# Fitting a nanobody to a VOC domain-containing protein

The target, a VOC domain-containing protein, presents a chemically mixed site. Its loops offer tryptophan, proline and methionine, while the neighboring strands place charged groups among hydrophobic ones. A binder has to cover the greasy surfaces without stranding polar groups that give up their water.

Target sequence: MIKFAYTILYVQNVTKTVDFYEKAFGFTRKFIAPGNDYAELLVGETTLSFAAVALAKTNLKNGFIESNLEDKPFGIEIGFTTDNVIETIATAEKAGALIVENPKTKPWGQTVAYLRDPDGFLIEICTPMN

Starting nanobody (VHH): QVQLQESGGGLVQPGGSLRLSCSASGSTSPMDAMGWYRQALGKQRELVANILLDGTTKYIDSVKGRFTISRDNAKNMVYLQMNSLKPEDTAVYFCNAYLVEGDSPAGAHEYWGQGTQVTVSS

The predicted pose of the binder on its target:
């Protein structure tokens, strides 16, 4: 049986990234590993994980493209829902996020905004569909 | 594959009424939003009225109290009852709909009808 267990973001500084996600969104850390090169946050029913680029490279002989704010985001997004998009965006920006699309209410009633975290990963913040 | 088809346009005198209808075919699910836009000659297309799946409505100020939007979710139909028509209401009226697959805006699809002419002439 296959389960979707976690998403892992490769980042330069794991402890700084964890601090951002805790401050921006109030997520609870599960742990930061000794050596500060791997961490997990509890995000609803799934795990959001971070690995230092140096650690991730030990497993991937052909490497990968590193995320950063100077380049366009990767063609992926991490989606979070909240009833308070405007408040969430303000808190995230104060914590260090870059707003790339301000909150807009879509014709079907959903409010949506887009951010980049300090490592350059694309985040969608929206109200739930009901 | 979703297709929108308008009907009910035409020529009417000031103060008259028309009822526009639009059907959405090609989907077994109700549209998450349906609405009407209009485009007068030489002007940009503008929202007239919108209605969500739960019945929540929105109107532009110039039509409030005169136009009523409604929908039949089982038939995937939207209607615009236009009363007290004015020459300023003369435009091509377009049916618009959104179907959101899943819970993310990334799964939203927008559809447009071909338009139906409404002419209010003195």
């Amino acid at each position: 049986m296959i389960k979707f267990a976690y998403t892992i973001l490769y980042v330069q500084n794991v402890t700084k990234t964890v601090d951002f996600y805790e401050k921006a969104f109030g997520f609870t850390r599960k742990f930061i590993a000794p050596g500060n090169d791997y961490a997990e946050l509890l995000v609803g029913e799934t795990t959001l994980s971070f690995a230092a680029v140096a650690l991730a490279k030990t497993n991937l002989k052909n490497g990968f493209i590193e995320s950063n704010l100077e380049d366009k985001p990767f063609g992926i997004e991490i989606g979070f829902t909240t009833d308070n998009v405007i408040e969430t965006i303000a808190t995230a920006e104060k914590a260090g996020a870059l707003i790339v699309e301000n909150p807009k209410t879509k014709p079907w009633g959903q409010t949506v905004a887009y951010l980049r975290d300090p490592d350059g990963f694309l985040i969608e913040i929206c109200t739930p569909m009901n | 594959q979703v297709q929108l088809q308008e009907s009910g346009g035409g020529l009417v005198q000031p103060g008259g009424s028309l009822r526009l209808s639009c059907s959405a075919s090609g989907s077994t699910s109700p549209m998450d939003a349906m609405g009407w836009y209009r485009q007068a000659l030489g002007k940009q297309r503008e929202l007239v009225a919108n209605i969500l799946l739960d019945g929540t409505t929105k109107y532009i100020d110039s039509v409030k109290g005169r136009f009523t939007i409604s929908r039949d979710n089982a038939k995937n139909m939207v209607y615009l009852q236009m009363n007290s028509l004015k020459p300023e209401d003369t435009a091509v009226y377009f049916c618009n709909a959104y179907l959101v697959e899943g819970d993310s805006p990334a799964g939203a699809h927008e559809y447009w009808g071909q338009g139906t002419q409404v002419t209010v002439s003195s």

Residues are numbered sequentially along each chain, without an antibody numbering scheme. All structures here are computed, and each effect on binding reflects a model's judgment of the interface, not a measurement. Each trial is compared with the parent sequence, the best design up to that point.

## 1. G102A

G102A is predicted to be neutral, and the parent sequence stays. With glycine or alanine, this CDR3 position only grazes the target's Met129, so the methyl group has little to do. The binder's Asp103 trades packing on Met129 for a hydrogen bond to its backbone.

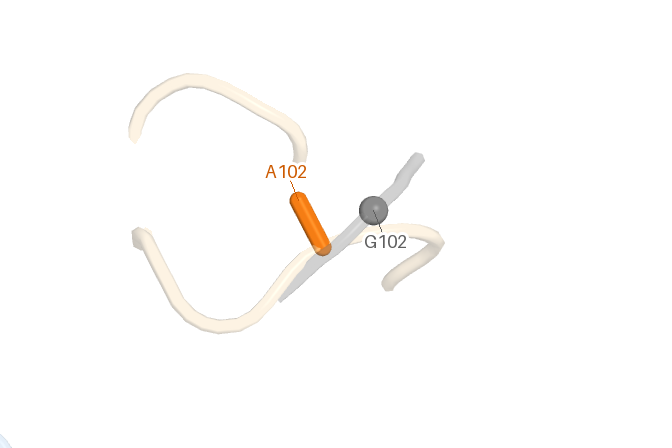
G102A is shown with no target residue near enough to draw; in close-ups, old side chains are gray, new ones orange and target residues blue. Throughout, dashed lines are the polar contacts of just the one model drawn; a bond that most other predictions lack is treated as absent in the text.

## 2. N50K/D103L/S104A

With N50K/D103L/S104A, predicted affinity falls sharply, and the model cannot place the binder reliably. In the parent, Asn50 hydrogen-bonds to the backbone of the target's Pro107, Ser104 bonds to its Glu124, and Asp103 touches its Gln110 and Met129. Lost polar pairings are a plausible cause, but no single mutation can be blamed.

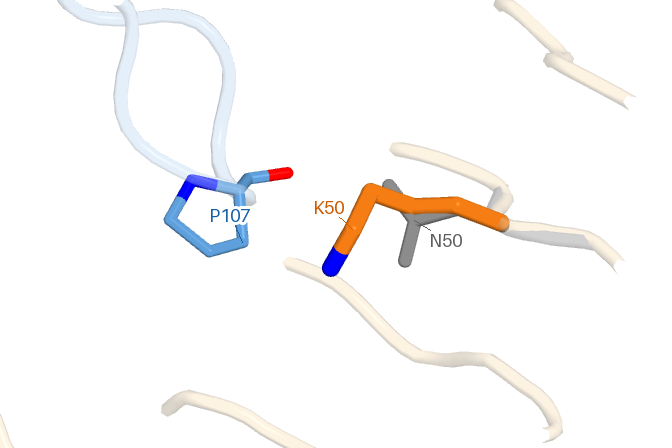
N50K is overlaid on the parent's pose beside the target's Pro107.

## 3. N50I/Y98S/G102K

N50I/Y98S/G102K scores far below the parent, with no dependable pose. Isoleucine cannot make Asn50's side-chain hydrogen bond, and serine lacks the ring that Tyr98 lays against the target's Pro107 and Trp108. Either loss could matter, as could the new lysine.

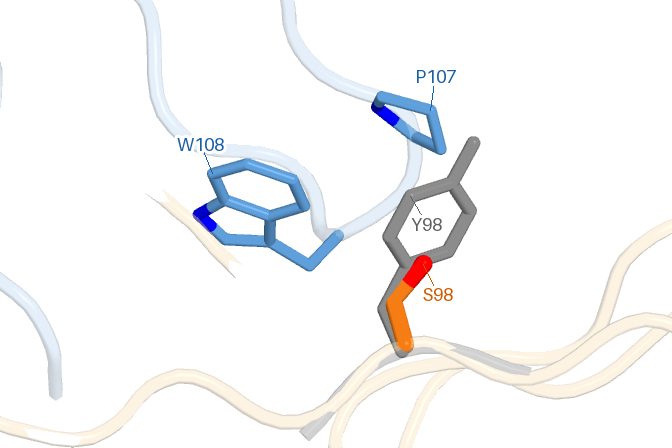
Y98S is overlaid on the parent's pose near the target's Pro107 and Trp108.

## 4. P105I

P105I is predicted to be strongly deleterious, leaving the binder's position uncertain. Pro105 in CDR3 rests against the target's Trp108, Val112 and Glu124. Isoleucine is also nonpolar, but its branched shape may fit this partly charged surface poorly.

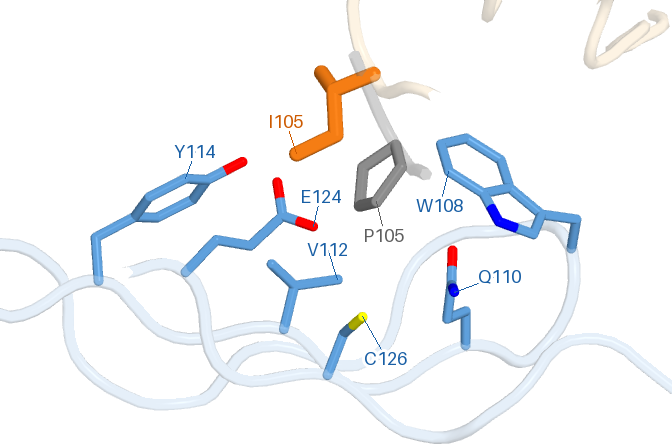
P105I is overlaid on the parent's pose among target residues including Trp108, Val112 and Glu124.

## 5. V100Y

V100Y makes the nanobody much less likely to bind, by the model. Val100 in CDR3 packs against the target's Trp108 and Met129, whereas the tyrosine variant has no convincing pose. The space may be too tight for an aromatic ring.

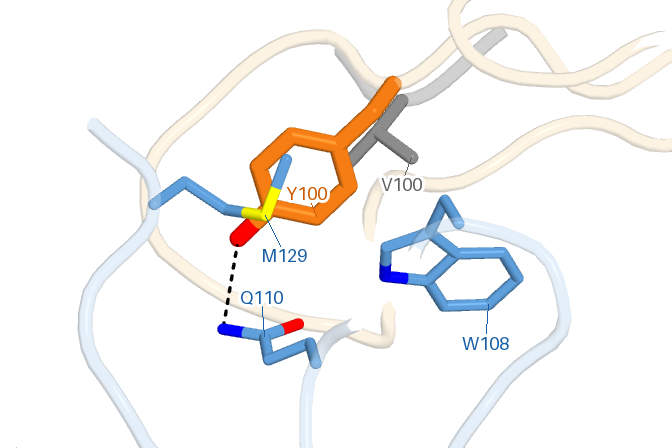
V100Y appears with the target's Trp108, Gln110 and Met129.

## 6. L52T

Predicted affinity rises with L52T, which becomes the parent sequence. Threonine at this CDR2 position packs against the target's Trp108, as leucine did, and the binder's Ala33 now reaches the target's Pro107 too. The shorter side chain may let the nanobody settle closer to that loop.

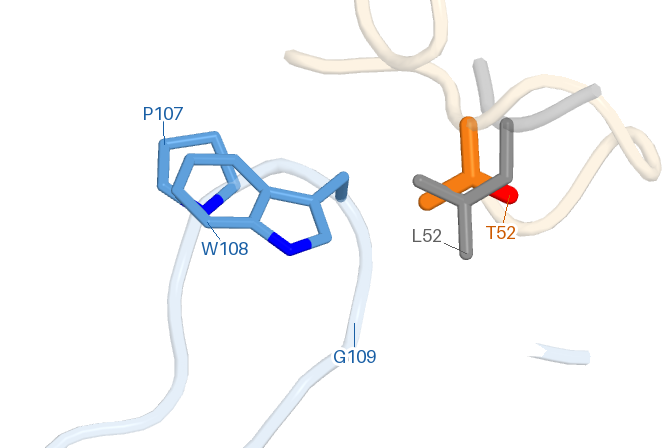
L52T appears beside the target's Pro107, Trp108 and Gly109.

## 7. D32Y

D32Y scores far below the new parent and yields no trustworthy pose. Asp32 in CDR1 only brushes the target's Trp108 and Met129, so its contacts do not explain the drop. Tyrosine might crowd the interface or disturb the binder's loop.

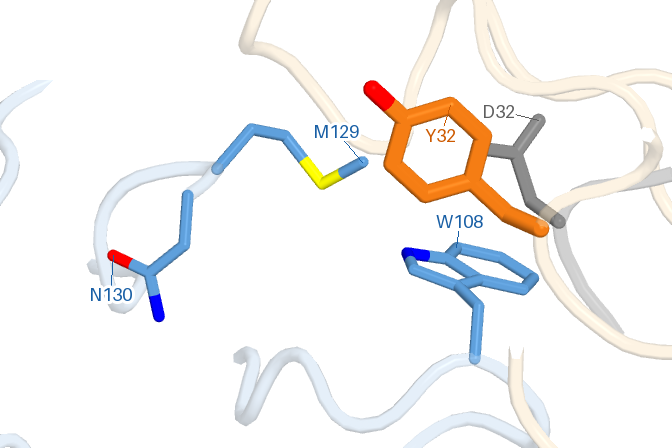
D32Y appears near the target's Trp108, Met129 and Asn130.

## 8. S104F

For S104F, predicted affinity falls steeply, and no clear binding mode remains. The hydroxyl of Ser104 hydrogen-bonds to the target's Glu124. Phenylalanine removes that donor and would bring a bulky nonpolar ring toward a carboxylate, both probably costly.

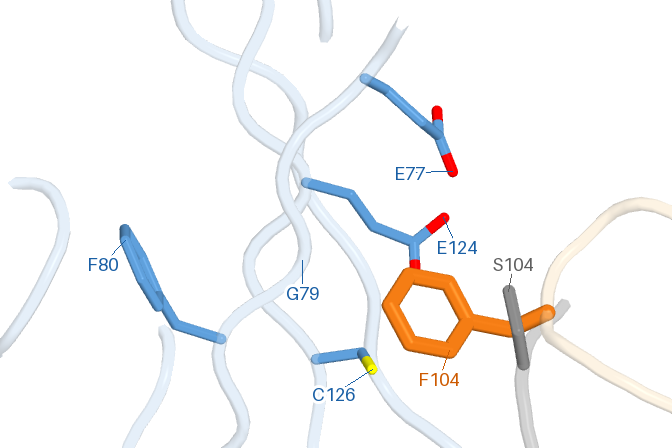
S104F is overlaid on the parent's pose near target residues including Glu77, Glu124 and Cys126.

## 9. N50G

N50G is predicted to be highly deleterious, with the complex left unresolved. Glycine deletes the CDR2 amide that bonds to the backbone of the target's Pro107. Because this mutation comes alone, it suggests that Asn50 matters in its own right, though added flexibility may also contribute.

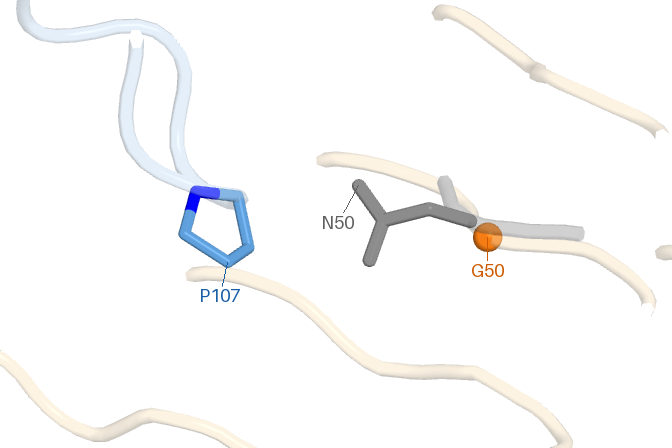
N50G appears beside the target's Pro107.

## 10. A108G

By the model, A108G is far less likely to bind and has no reliable pose. The binder's Ala108 packs against the target's Trp108. Glycine removes only a methyl group, but that may both open a gap and loosen CDR3.

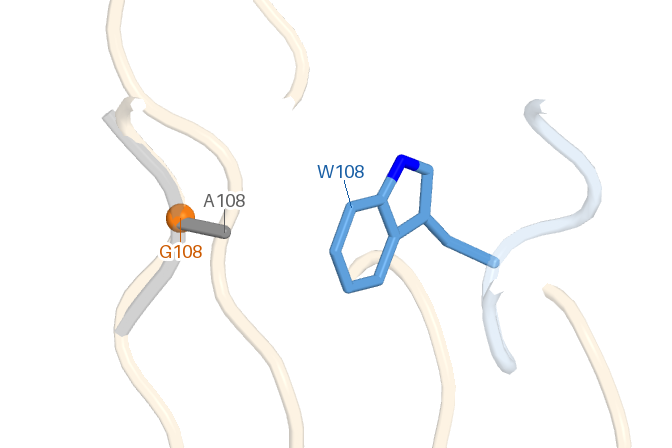
The binder mutation A108G is overlaid on the parent's pose next to the target's Trp108.

## 11. P105E

P105E scores above the parent sequence and replaces it. In that parent, Pro105 packs against the target's Gln110, Val112, Glu124 and Cys126. Glutamate instead forms a salt bridge with the target's Lys106, hydrogen-bonds to Tyr114, and lies against Trp108, Val112 and Tyr114.

Its methylene groups suit the hydrophobic surface while its carboxylate finds polar partners, apparently outweighing the like charge of the target's nearby Glu124. The binder's Asp103 also shifts, trading packing on the target's Met129 for a bond to that residue's backbone and contact with Thr81.

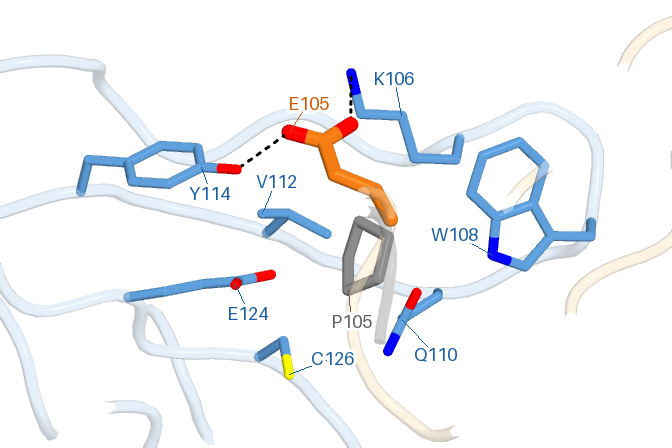
P105E appears among target residues including Lys106, Trp108, Val112, Tyr114 and Glu124.

## 12. E105K

Predicted affinity drops a long way with E105K, and the pose becomes uncertain. Lysine might seem a natural partner for the target's Glu124, but it forfeits the salt bridge and could repel the target's Lys106. That lysine seems to govern which charge fits here.

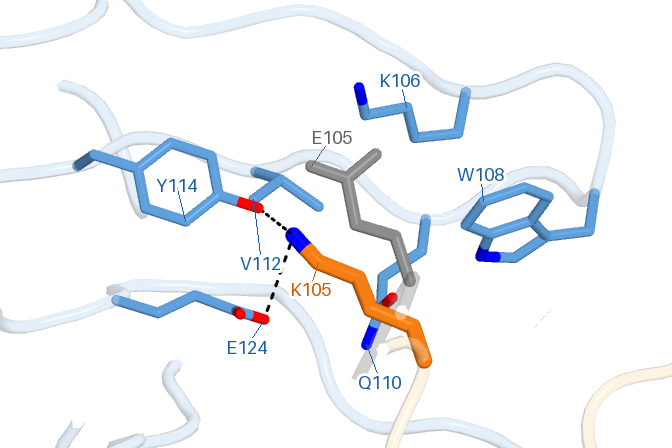
E105K appears among target residues including Lys106, Tyr114 and Glu124.

## 13. D103V/S104R/E105L

D103V/S104R/E105L scores well below the parent, without a credible pose. Leucine cannot keep Glu105's bonds to the target's Lys106 and Tyr114, and valine has no polar side chain to offer the backbone of its Met129. Arginine could pair with the target's Glu124 but is much longer than serine. These effects cannot be separated.

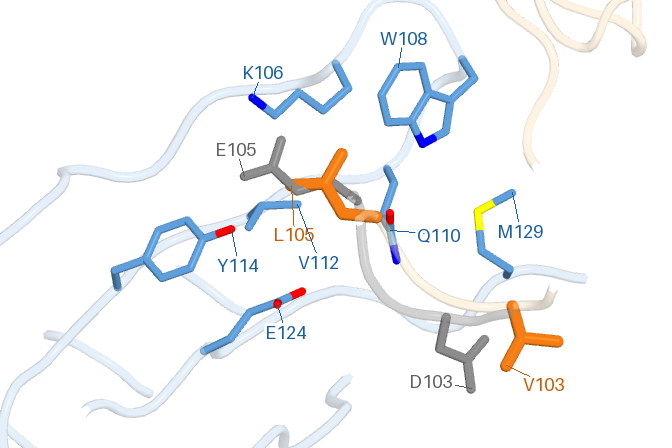
E105L and D103V appear with target residues including Lys106, Gln110, Tyr114 and Met129.

## 14. A33W/V100F/S104K

A33W/V100F/S104K is predicted to be severely deleterious, and the model settles on no pose. Ala33 and Val100 both touch the target's Trp108, while Ser104 bonds to its Glu124. Every replacement is larger, so crowding is a reasonable guess for the group.

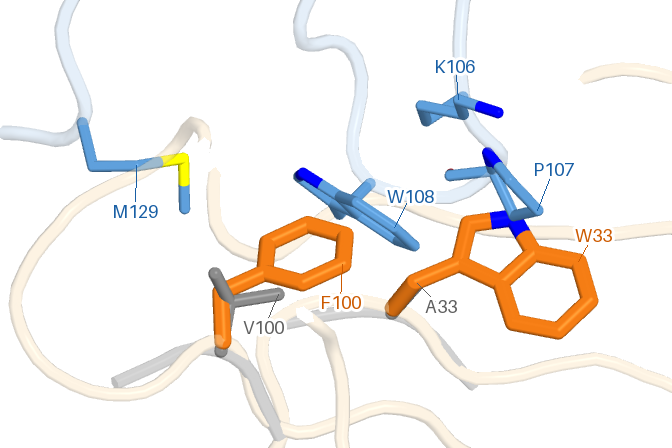
V100F and A33W are overlaid on the parent's pose near the target's Lys106, Pro107, Trp108 and Met129.

## 15. A33N

A33N is much less likely to bind, according to the model, which cannot position it firmly. The methyl of Ala33 in CDR1 sits against the target's Pro107 and Trp108. Asparagine probably puts too much bulk and polarity against these rings.

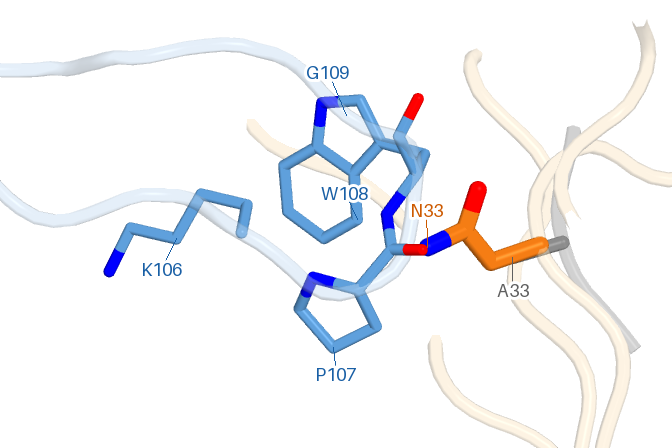
A33N is overlaid on the parent's pose beside target residues including Pro107 and Trp108.

## 16. E101S/D103E/A106I

E101S/D103E/A106I is predicted to be beneficial and becomes the parent sequence. Like aspartate, Glu103 bonds through its own backbone to the target's Gln110 and also bonds to the backbone of Met129. It gains packing on Met129 but loses it on the target's Thr81. Binder positions 101 and 106 make no lasting target contact before or after, and this trial cannot apportion the credit.

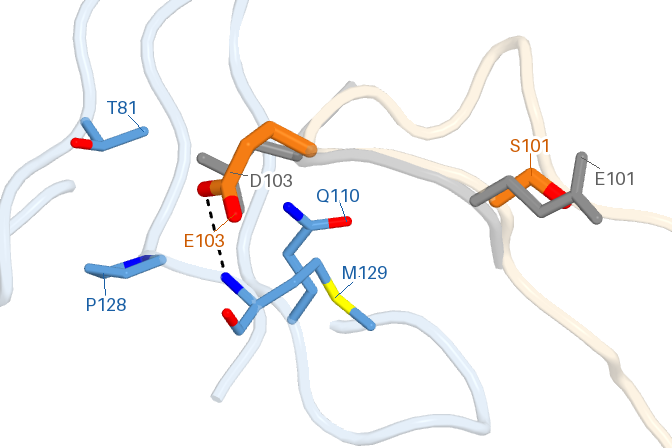
D103E and E101S appear with the target's Thr81, Gln110, Pro128 and Met129.

## 17. A33G/Y98D/E105G

With A33G/Y98D/E105G, predicted affinity falls heavily, and no well-defined complex emerges. The mutations strip away the methyl and ring that cover the target's Pro107 and Trp108, along with the carboxylate paired with its Lys106. Any of these losses could contribute.

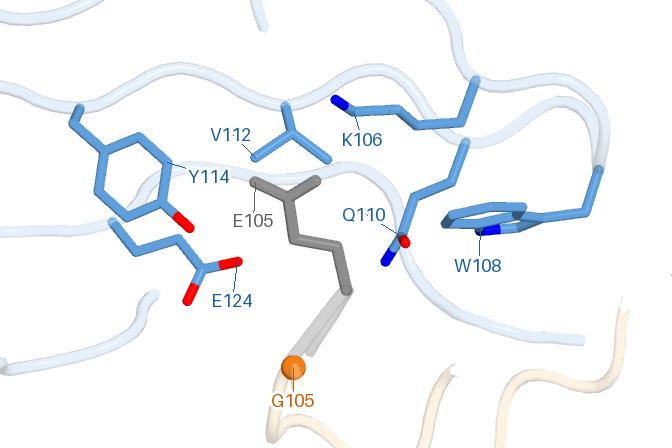
E105G is overlaid on the parent's pose among target residues including Lys106, Trp108 and Tyr114.

## 18. E103D

E103D scores about level with the parent, which is retained. Aspartate keeps the hydrogen bonds to the target's Gln110 and Met129, while its packing moves from Met129 back to Thr81. This reversal suggests that the gain in trial 16 owes more to E101S, A106I or both, perhaps through loop shape, although their contacts offer no explanation.

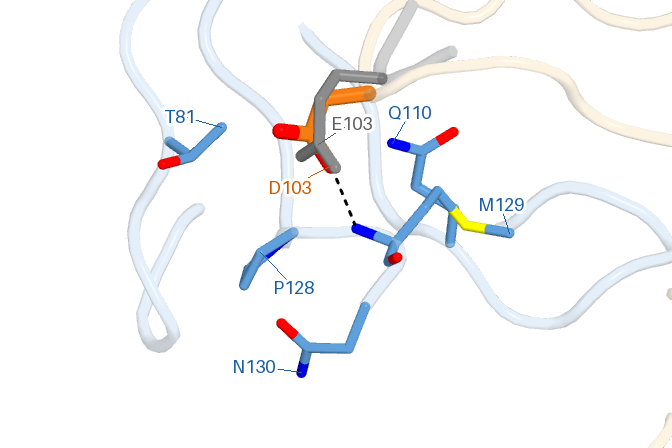
E103D appears with target residues including Thr81, Gln110 and Met129.

## What this target wants from a binder

The best design comes from trial 16 and carries L52T/E101S/D103E/P105E/A106I. It scores far above the starting nanobody, with a confidently predicted interface.

Final sequence: QVQLQESGGGLVQPGGSLRLSCSASGSTSPMDAMGWYRQALGKQRELVANITLDGTTKYIDSVKGRFTISRDNAKNMVYLQMNSLKPEDTAVYFCNAYLVSGESEIGAHEYWGQGTQVTVSS

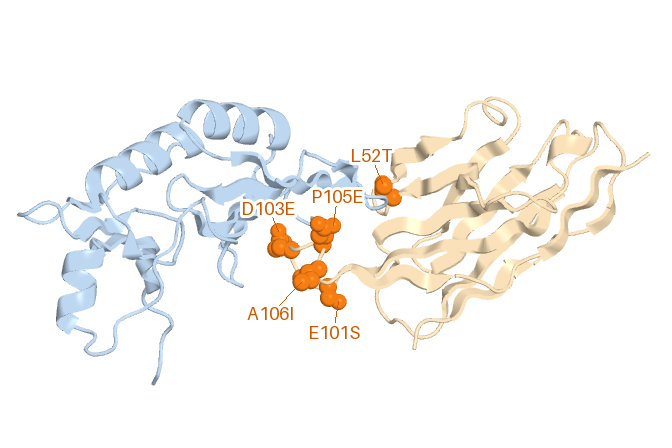
The final complex shows the target in pale blue, the binder in pale orange and side chains that differ from the start as orange spheres.

The predictions favor a close-fitting cradle around the target's Trp108 and Pro107. The binder builds it from small Ala33 and Ala108, compact Thr52 and Val100, and the ring of Tyr98, though that tyrosine is never tested alone.

Around this core, they favor well-matched polar groups: Asn50 for the backbone of the target's Pro107, Ser104 for its Glu124, and Glu105 for its Lys106 and Tyr114. Either acidic residue serves at binder position 103, beside the target's Gln110 and Met129.

The changes to avoid, by the model, are aromatic bulk at binder positions 32, 100 and 104, asparagine at 33, glycine at 50 or 108, and isoleucine or lysine at 105.